# Side-chain replacements in an antibody Fv against a Nitrospina PRC-barrel protein

The target is a PRC-barrel domain containing protein from Nitrospina sp., possibly represented here by a single domain.

Target sequence: MTPSPLLYIKDNIYNLRALDRIVGGYLYDSMNDEVGRVKGLMVEPETYRTRYLVYVNGGMMFTEGKIIILPREMYDPIDSARIKSSKKRESIQQAPSPRDFDHLTREDEMLILGYFDLKPYWDTETNESLAL

Starting Fv: VH: DVQLQESGPSLVKPSQTLSLTCSVTGDLSLSKELSWIRKFPGNRLEYMGYVNSSGKTNYNPSLKSRISITRDTSKNQYYLDLNSVTTEDTATYYCANEQLSYWGQGTLVTVSA VL: DIVLTQSPATLSVTPGNSVSLSCRASQSITLYLHWYQQKSHESPRLLIKYVKLRRSGIPSRFSGSGSGTDFTLSINSVETEDFGMYFCQQSKSYPYTFGGGTKLEIK

The two are predicted to dock like this:
């Protein structure tokens, strides 16, 4: 198991790009149905580049809910309060969730990214010169 | 969902260029990078290469001087050209998206005199 | 190139029984191993990404395991629609490579 180097950010800090300051905003699906409220972001430690938004599905009446980690490629901020995904709510809700969010691994990320048909960004960004 | 479909001649003579087209419809966000794969008689699969959304390519070294993969974004079409074919290039040719999660139906190309 | 070796080449099974298909890599590919099914006259169908991630719509009787160089696709209670060819594929190193396949056939 390889620990993920990402940081979990729960506030709209100035280290984030302005368009990434979406914590507390609402995520909507491709049909404009409300999916959930953005609880935080997973970001690169040095650049604060956003890799995921995080929301909790469910969690009413003391249920813990399912932590959903949605890749940056799967959503577009309209503004700080409204974020839209091209995916349907049901599809987003079925995404793999890490069992131990406090100890996220690269393997957890690979499963999440793979569910959304995305290559791991660490492979793409480090292997781009070999691909040319 | 995205749909991919290969088209082109089913018979090519040795020394000629095999030219195929992959047409893409549906959710185009799933096809920004397009790969070509072929399956030889005897069930051997070979990854040929890809072209990505910026037009950059990556080719299997076994084909490097013979292969060209290009795209026409206005038509949502991708092209495979394989030069100087021999009978050993007889195969079923597939196009597939970036993650190889959506595949075309495949087209059999026979190389014979 | 990373060579993927699948075994057995052919596996005969009575529907309802369970089977395991093997894929071995010539060097470590960590978790970059994927499984495909191909039936006669059809294109390959992605079943599992990254060892164990079932694609949406794939029945739960399919599961994968392994890491590094040794990988297994398991099919619990094989159904008649499961017969066909199965390929593993690695995406650790360019060029991507496929295994030689395992034919699953009715006993």
């Amino acid at each position: 198991m390889t620990p993920s180097p990402l940081l979990y950010i729960k506030d709209n800090i100035y280290n984030l790009r302005a368009l990434d300051r979406i914590v507390g905003g609402y995520l909507y699906d491709s049909m404009n149905d409300e999916v959930g409220r953005v609880k935080g972001l997973m970001v690169e430690p040095e650049t604060y580049r956003t890799r995921y938004l995080v929301y909790v599905n469910g969690g009413m009446m003391f249920t813990e809910g399912k932590i959903i980690i949605l890749p940056r490629e799967m959503y577009d901020p309209i503004d700080s309060a409204r974020i839209k995904s091209s995916k349907k709510r049901e599809s987003i809700q079925q995404a793999p969730s890490p069992r131990d969010f406090d100890h996220l691994t690269r393997e957890d990320e690979m499963l999440i990214l793979g569910y959304f048909d995305l290559k791991p960004y660490w492979d793409t960004e480090t292997n781009e010169s070999l691909a040319l | 969902d995205v749909q991919l479909q290969e088209s082109g001649p089913s018979l090519v003579k040795p020394s000629q260029t095999l030219s195929l087209t992959c047409s893409v419809t549906g959710d185009l966000s799933l096809s920004k990078e397009l790969s070509w794969i072929r399956k030889f008689p005897g069930n051997r699969l070979e990854y040929m290469g890809y072209v990505n959304s910026s037009g950059k390519t990556n080719y299997n070294p076994s084909l490097k001087s013979r292969i060209s993969i290009t795209r026409d974004t206005s038509k949502n079409q991708y092209y495979l050209d394989l030069n100087s074919v021999t009978t050993e290039d007889t195969a079923t040719y597939y196009c597939a998206n970036e993650q190889l999660s959506y595949w075309g139906q495949g087209t059999l190309v026979t190389v014979s005199a | 190139d990373i060579v993927l070796t699948q075994s057995p080449a052919t596996l005969s099974v009575t529907p309802g029984n369970s089977v395991s298909l093997s894929c071995r890599a010539s060097q470590s590919i960590t978790l970059y191993l994927h499984w495909y099914q191909q039936k006669s006259h059809e294109s390959p169908r992605l079943l599992i990404k990254y060892v164990k991630l079932r694609r949406s719509g794939i029945p739960s009787r399919f599961s994968g395991s392994g890491s590094g160089t040794d990988f297994t696709l398991s099919i619990n209670s094989v159904e008649t629609e499961d017969f066909g060819m199965y390929f593993c594929q690695q995406s650790k190193s360019y060029p991507y490579t496929f295994g030689g396949g395992t034919k699953l056939e009715i006993k």

The site runs from a helical stretch bearing Glu107, Met110, Leu111, Gly114 and Tyr115, through the Asp117–Pro120 loop, to Asp123. Initially, light-chain Leu31, Tyr50 and Leu53 cover the helix, and light-chain Tyr32 hydrogen-bonds to target Asp123. The heavy chain meets the loop.

Numbering is sequential along each chain and follows no antibody scheme. All structures and binding effects are computed, and none has been tested experimentally.

## Trial 1: heavy-chain p.Tyr50Ile + light-chain p.Tyr50Ser

This pair makes predicted binding much weaker than that of the starting design, the first incumbent. Light-chain Tyr50 rests against target Met110 and Gly114, while heavy-chain Tyr50 has no stable contact. The variant cannot be placed reliably. Losing the light-chain ring is the likelier cause, although neither replacement is tested alone.

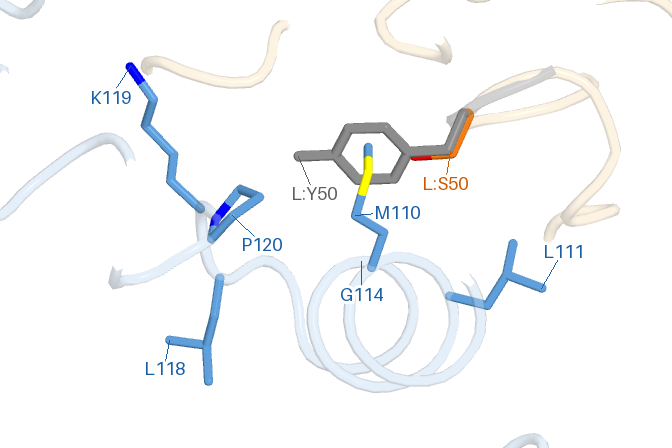
Light-chain p.Tyr50Ser, old side chain gray and new orange, with target residues including Met110 and Gly114 in blue. Each close-up shows one of several predicted models, with close polar atoms joined by dashes; the description keeps to bonds found in a majority of the models.

## Trial 2: light-chain p.Leu31Thr + p.Tyr96Lys

Against the target, these replacements make for a worse predicted binder. Leu31 lies against target Glu107, whereas the smaller threonine only grazes Met110. Lys96 loses tyrosine's faint contact with target Lys119, whose like charge may repel it. Heavy-chain Gln99 also loses its hydrogen bond to the target's Leu118 backbone.

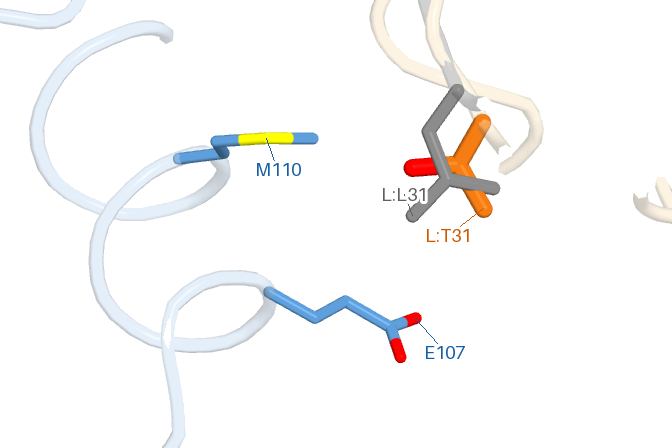
Light-chain p.Leu31Thr beside target Glu107 and Met110.

## Trial 3: heavy-chain p.Lys32Asp + p.Glu98Gly + light-chain p.Tyr50Trp

By the model's reckoning, this variant is a far weaker binder than the incumbent. No dependable binding arrangement emerges. Heavy-chain Lys32 has no regular contact to lose, but Glu98 meets target Lys119, and glycine removes a complementary charge and may loosen the binder's loop. That effect cannot be separated from enlarging the light-chain ring over target Met110 and Gly114.

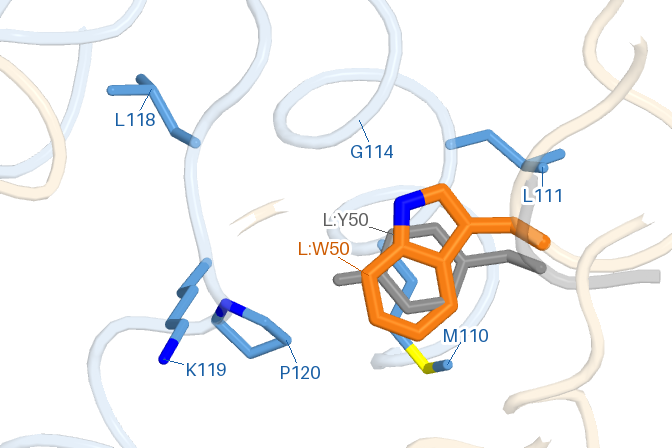
Light-chain p.Tyr50Trp near target Met110, Gly114 and Pro120.

## Trial 4: heavy-chain p.Tyr50Leu + light-chain p.Lys52Gln

Predicted binding after these replacements remains comparable. Light-chain Gln52 settles against target Leu111, which lysine only brushes, and heavy-chain position 50 stays unengaged. Elsewhere, heavy-chain Glu33 loses its salt bridge to target Lys119, and heavy-chain Gln99 loses its Asp117 contact and Leu118 hydrogen bond. Gains and losses may cancel, and the incumbent stays.

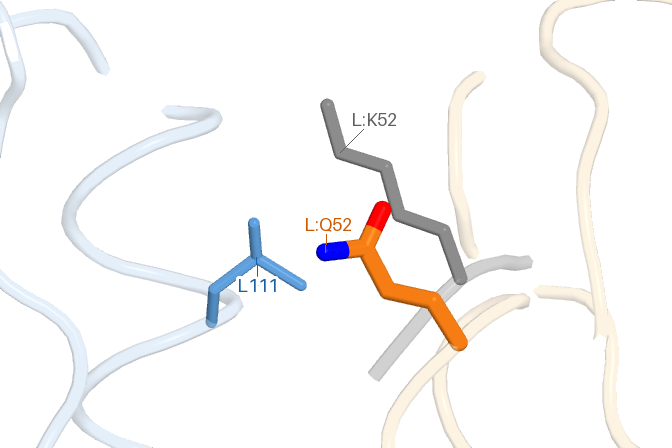
Light-chain p.Lys52Gln beside target Leu111.

## Trial 5: heavy-chain p.Gln99Ala + light-chain p.Tyr50Phe + p.Leu53Glu

This combination pushes predicted binding sharply downward. Alanine removes most of a side chain spanning target Asp117 to Lys119, and phenylalanine drops tyrosine's hydroxyl. Glutamate puts a charge where Leu53 covers target Leu111, Gly114 and Tyr115. Burying that charge is plausibly costly, but the variant's placement is uncertain and the causes are mixed.

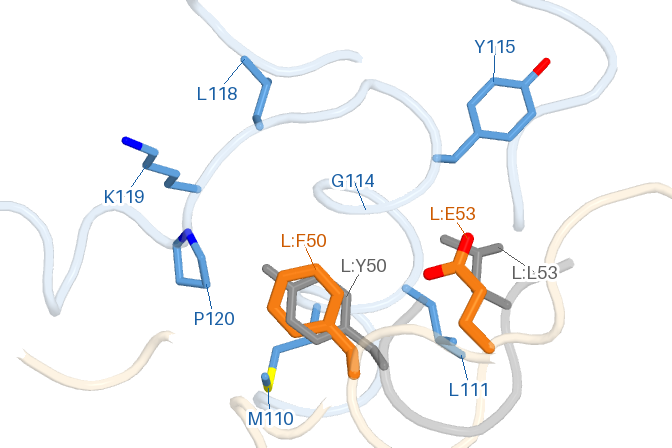
Light-chain p.Tyr50Phe + p.Leu53Glu with target Met110, Leu111, Gly114 and Tyr115.

## Trial 6: heavy-chain p.Gln99Leu + light-chain p.Tyr50Trp + p.Lys52Gln

These replacements make predicted binding stronger, and all three enter the incumbent. Trp50 keeps target Met110 and Gly114 and extends its larger ring to Pro120. Gln52 makes fuller contact with target Leu111, and light-chain Leu31 gains Met110 and Leu111. Leu99 retains target Asp117 and Lys119 but gives up Leu118 and its backbone hydrogen bond, while heavy-chain Ser101 loses its bond to Asp117.

Broader nonpolar packing appears to outweigh the lost bonds, though no single replacement can take the credit. Tryptophan is evidently acceptable here, suggesting that trial 3 suffers from the replacements accompanying it.

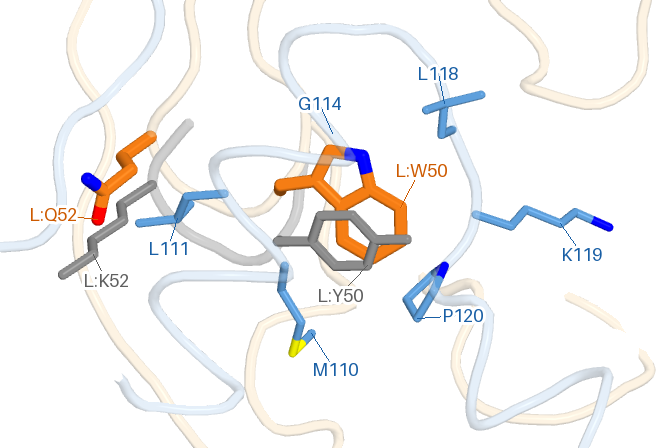
Light-chain p.Tyr50Trp + p.Lys52Gln with target Met110, Leu111, Gly114 and Pro120.

## Trial 7: light-chain p.Leu31Lys

Lysine here makes for a much worse predicted binder than the new incumbent. Leu31 now touches target Glu107, Met110 and Leu111, whereas the variant finds no convincing fit. Although lysine could in principle pair with Glu107, leucine's nonpolar packing seems to matter more.

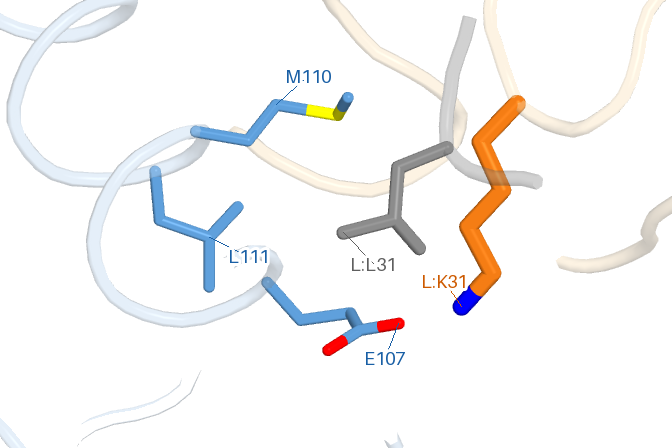
Light-chain p.Leu31Lys among target Glu107, Met110 and Leu111.

## Trial 8: light-chain p.Leu31His

As modeled, the histidine variant binds far more weakly than the incumbent. Its position on the target is unresolved. A flat, polar ring probably substitutes poorly for a branched hydrocarbon against target Met110 and Leu111.

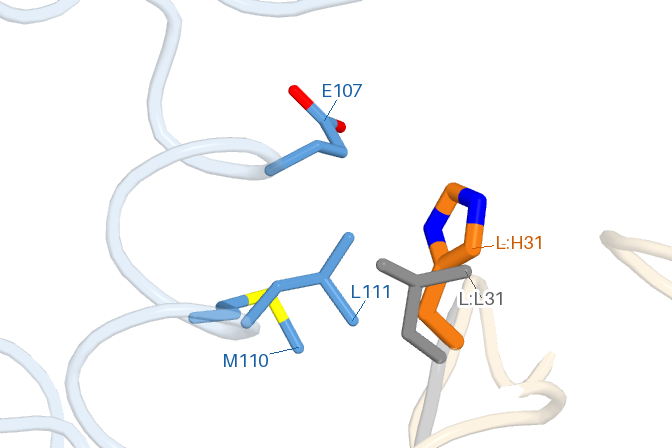
Light-chain p.Leu31His, overlaid on the incumbent's pose, with target Glu107, Met110 and Leu111.

## Trial 9: light-chain p.Gln52Asn

Computed binding after this replacement deteriorates greatly. Asparagine keeps the amide but is one methylene shorter, so it may fall short of target Leu111. With no trustworthy complex, and lysine's marginal contact tolerated earlier, reach does not fully explain so large a loss.

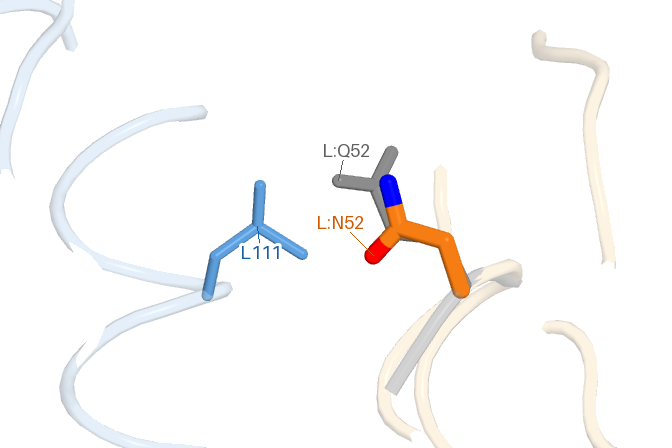
Light-chain p.Gln52Asn, overlaid on the incumbent's pose, beside target Leu111.

## Trial 10: heavy-chain p.Leu99Asn + light-chain p.Tyr32Met

Together, these drive expected binding steeply downward. Tyr32 lies against target Met110, Pro120 and Asp123 and hydrogen-bonds to the last; methionine offers neither ring nor hydroxyl. Asparagine reduces the nonpolar surface that Leu99 presents to target Asp117 and Lys119. Either change could explain why the variant has no secure placement.

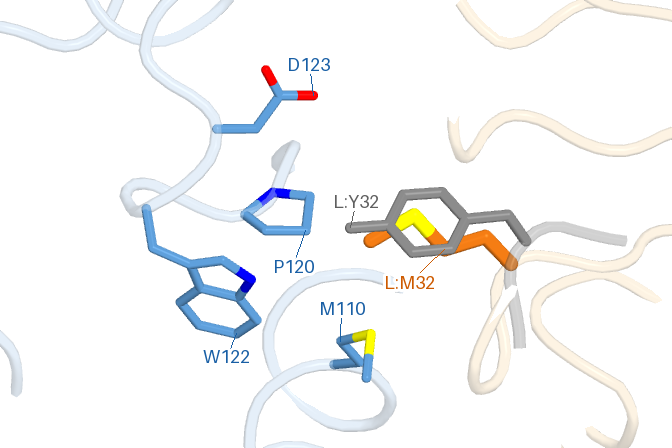
Light-chain p.Tyr32Met with target Met110, Pro120, Trp122 and Asp123.

## Trial 11: light-chain p.Trp50Leu + p.Leu53Tyr

This pair makes modeled binding far weaker. Leucine may underfill Trp50's space over target Met110, Gly114 and Pro120, while tyrosine may crowd Leu53's place against Leu111, Gly114 and Tyr115. The resulting complex is too uncertain to distinguish these explanations.

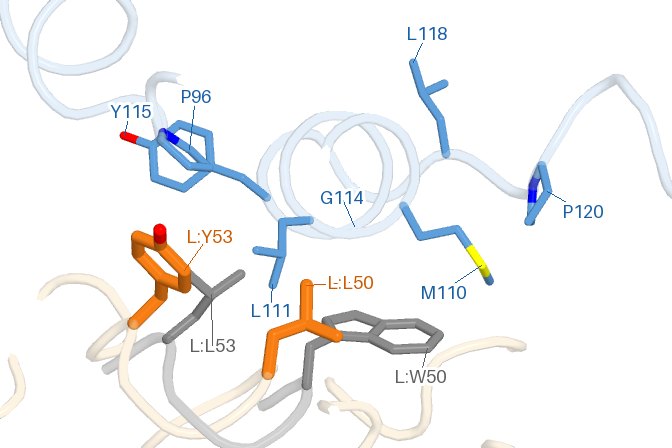
Light-chain p.Trp50Leu + p.Leu53Tyr near target Met110, Leu111, Gly114, Tyr115 and Pro120.

## Trial 12: heavy-chain p.Leu30Arg + p.Ser31Phe

Against the target, this pair makes for a better predicted binder, and both replacements are carried forward. Leu30 has no persistent contact in the incumbent, whereas the longer arginine hydrogen-bonds to the target's Asp117 backbone. Neither serine nor phenylalanine at position 31 engages steadily. The new bond is a plausible contributor, but arginine is not tested alone.

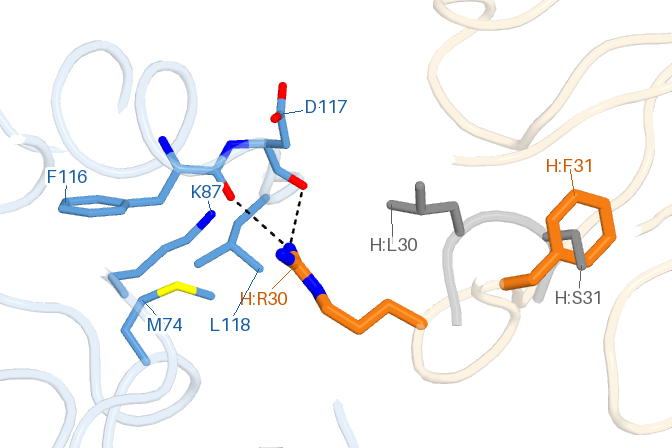
Heavy-chain p.Leu30Arg + p.Ser31Phe, with the previous binder overlaid on the new pose, near target Met74, Asp117 and Leu118.

## Trial 13: light-chain p.Arg55Asn

By the model's estimate, this variant is a stronger binder than the incumbent and succeeds it. Neither side chain holds a target contact, but light-chain Tyr32 gains a hydrogen bond to target Trp122. The benefit is presumably indirect, and the contacts do not show how it arises.

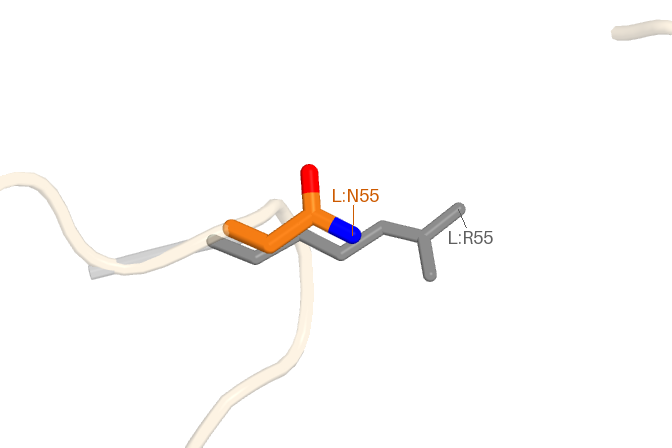
Light-chain p.Arg55Asn, with no target residue near enough to draw.

## Trial 14: heavy-chain p.Leu99Val + light-chain p.Thr30Leu + p.Leu53Ile

Predicted binding after these replacements deteriorates severely. Val99 keeps target Asp117 but loses Lys119, Leu30 loses threonine's glancing contact with Met110, and Ile53 keeps Leu111 and Tyr115 but leaves Gly114. The bond to target Trp122 also disappears.

Heavy-chain Arg30 and Glu33 gain contacts with target Met74 and Lys119, respectively, and light-chain Lys49 bonds to the Tyr115 backbone, but these apparently cannot compensate.

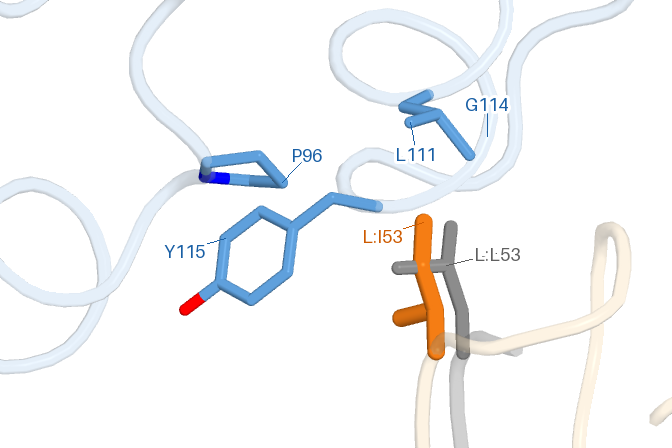
Light-chain p.Leu53Ile with target Pro96, Leu111, Gly114 and Tyr115.

## Trial 15: light-chain p.Leu53Val

Valine alone pushes computed binding far downward. It still meets target Leu111 and Tyr115 but misses Gly114. Glycine has no side chain, so covering it probably takes more reach than valine offers. Light-chain Leu31 also loses target Leu111, and light-chain Tyr32 loses its bond to Trp122.

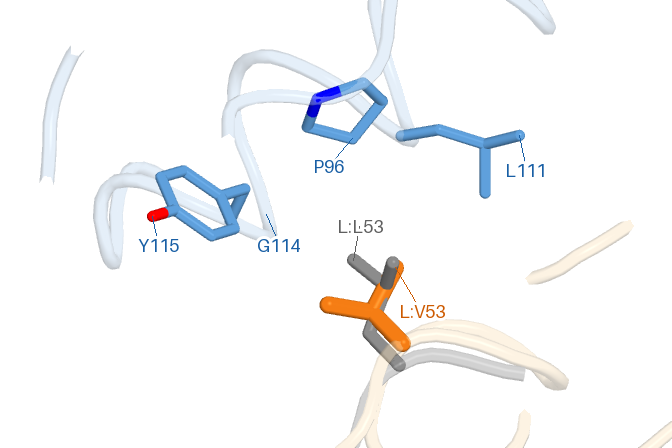
Light-chain p.Leu53Val facing target Leu111, Gly114 and Tyr115.

## Trial 16: light-chain p.Lys49Leu

This framework replacement makes predicted binding much weaker. Lys49 forms a salt bridge with target Asp117 and a hydrogen bond to the Gly114 backbone; leucine merely rests against Gly114. Heavy-chain Glu98 loses its salt bridge to target Lys119, and light-chain Leu31 loses Met110 and Leu111. Despite new heavy-chain contacts with target Met74, Asp117 and Leu118, lysine's charged tip seems hard to spare.

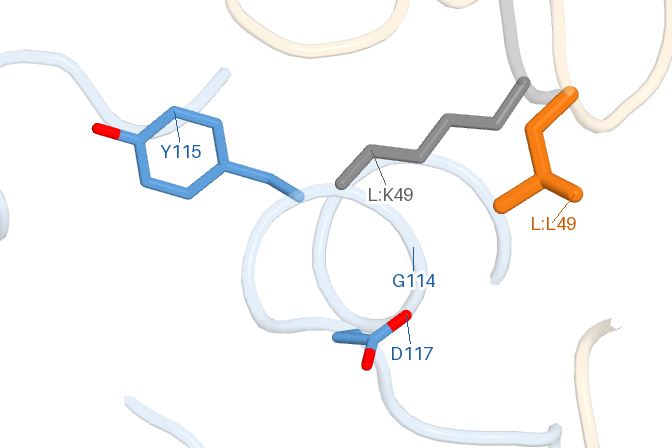
Light-chain p.Lys49Leu beside target Gly114, Tyr115 and Asp117.

## Trial 17: heavy-chain p.Arg30Tyr + light-chain p.Leu53Ile

These replacements make for a far worse binder in the model. In this incumbent, Arg30 only skims target Glu73, Met74 and Leu118, and tyrosine makes no lasting contact. Ile53 retains target Leu111, Gly114 and Tyr115. The contacts do not explain the size of the loss; arginine's charge or isoleucine's different branching may matter.

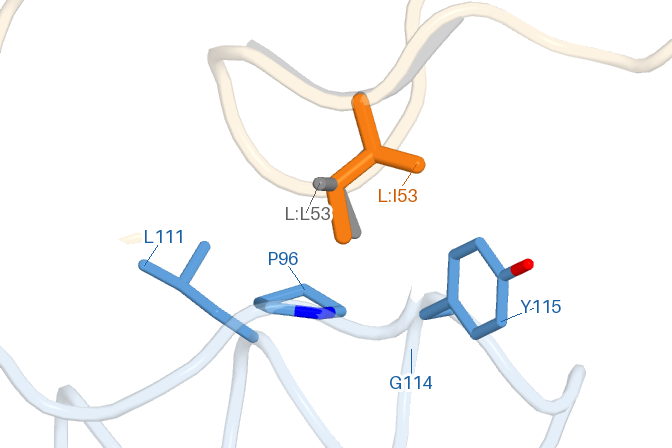
Light-chain p.Leu53Ile near target Leu111, Gly114 and Tyr115.

## The resulting design and what the target wants

The best design is the trial 13 variant, predicted to bind far better than the start. It carries heavy-chain p.Leu30Arg + p.Ser31Phe + p.Gln99Leu and light-chain p.Tyr50Trp + p.Lys52Gln + p.Arg55Asn.

Final Fv: VH: DVQLQESGPSLVKPSQTLSLTCSVTGDLSRFKELSWIRKFPGNRLEYMGYVNSSGKTNYNPSLKSRISITRDTSKNQYYLDLNSVTTEDTATYYCANELLSYWGQGTLVTVSA VL: DIVLTQSPATLSVTPGNSVSLSCRASQSITLYLHWYQQKSHESPRLLIKWVQLRNSGIPSRFSGSGSGTDFTLSINSVETEDFGMYFCQQSKSYPYTFGGGTKLEIK

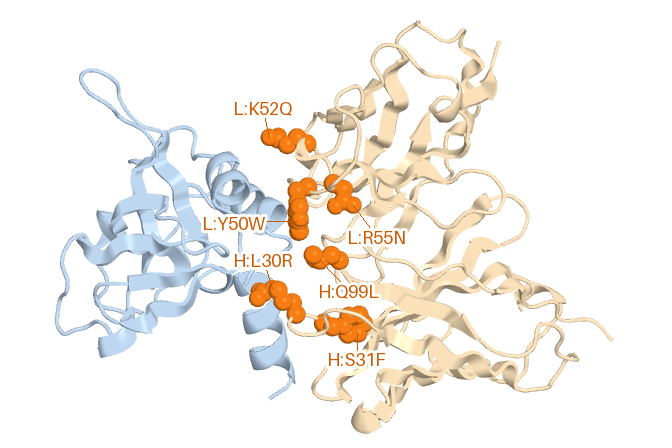
The final complex, target pale blue and binder pale orange, with side chains that differ from the start as orange spheres.

The predictions favor closely fitted, mostly nonpolar cover for the target helix: light-chain leucines at 31 and 53, a large aromatic at 50 and glutamine at 52. Polar anchors surround that patch. Light-chain Lys49 holds target Gly114 and Asp117, light-chain Tyr32 bonds to Trp122 and Asp123, and heavy-chain Glu98 pairs with Lys119. Heavy-chain Leu99 lies along the same target loop, and heavy-chain Lys56 reaches target Ala131. The heavy-chain Arg30 and Phe31 pair and light-chain Asn55 are also favored, despite little direct contact.

The predictions disfavor lysine or histidine at light-chain 31, shorter side chains at light-chain 52 and 53, and leucine in place of light-chain Lys49. On the less direct evidence of combined replacements, they also discourage isoleucine, tyrosine or glutamate at light-chain 53, removing the rings at light-chain 32 and 50, and shrinking heavy-chain 98 or 99.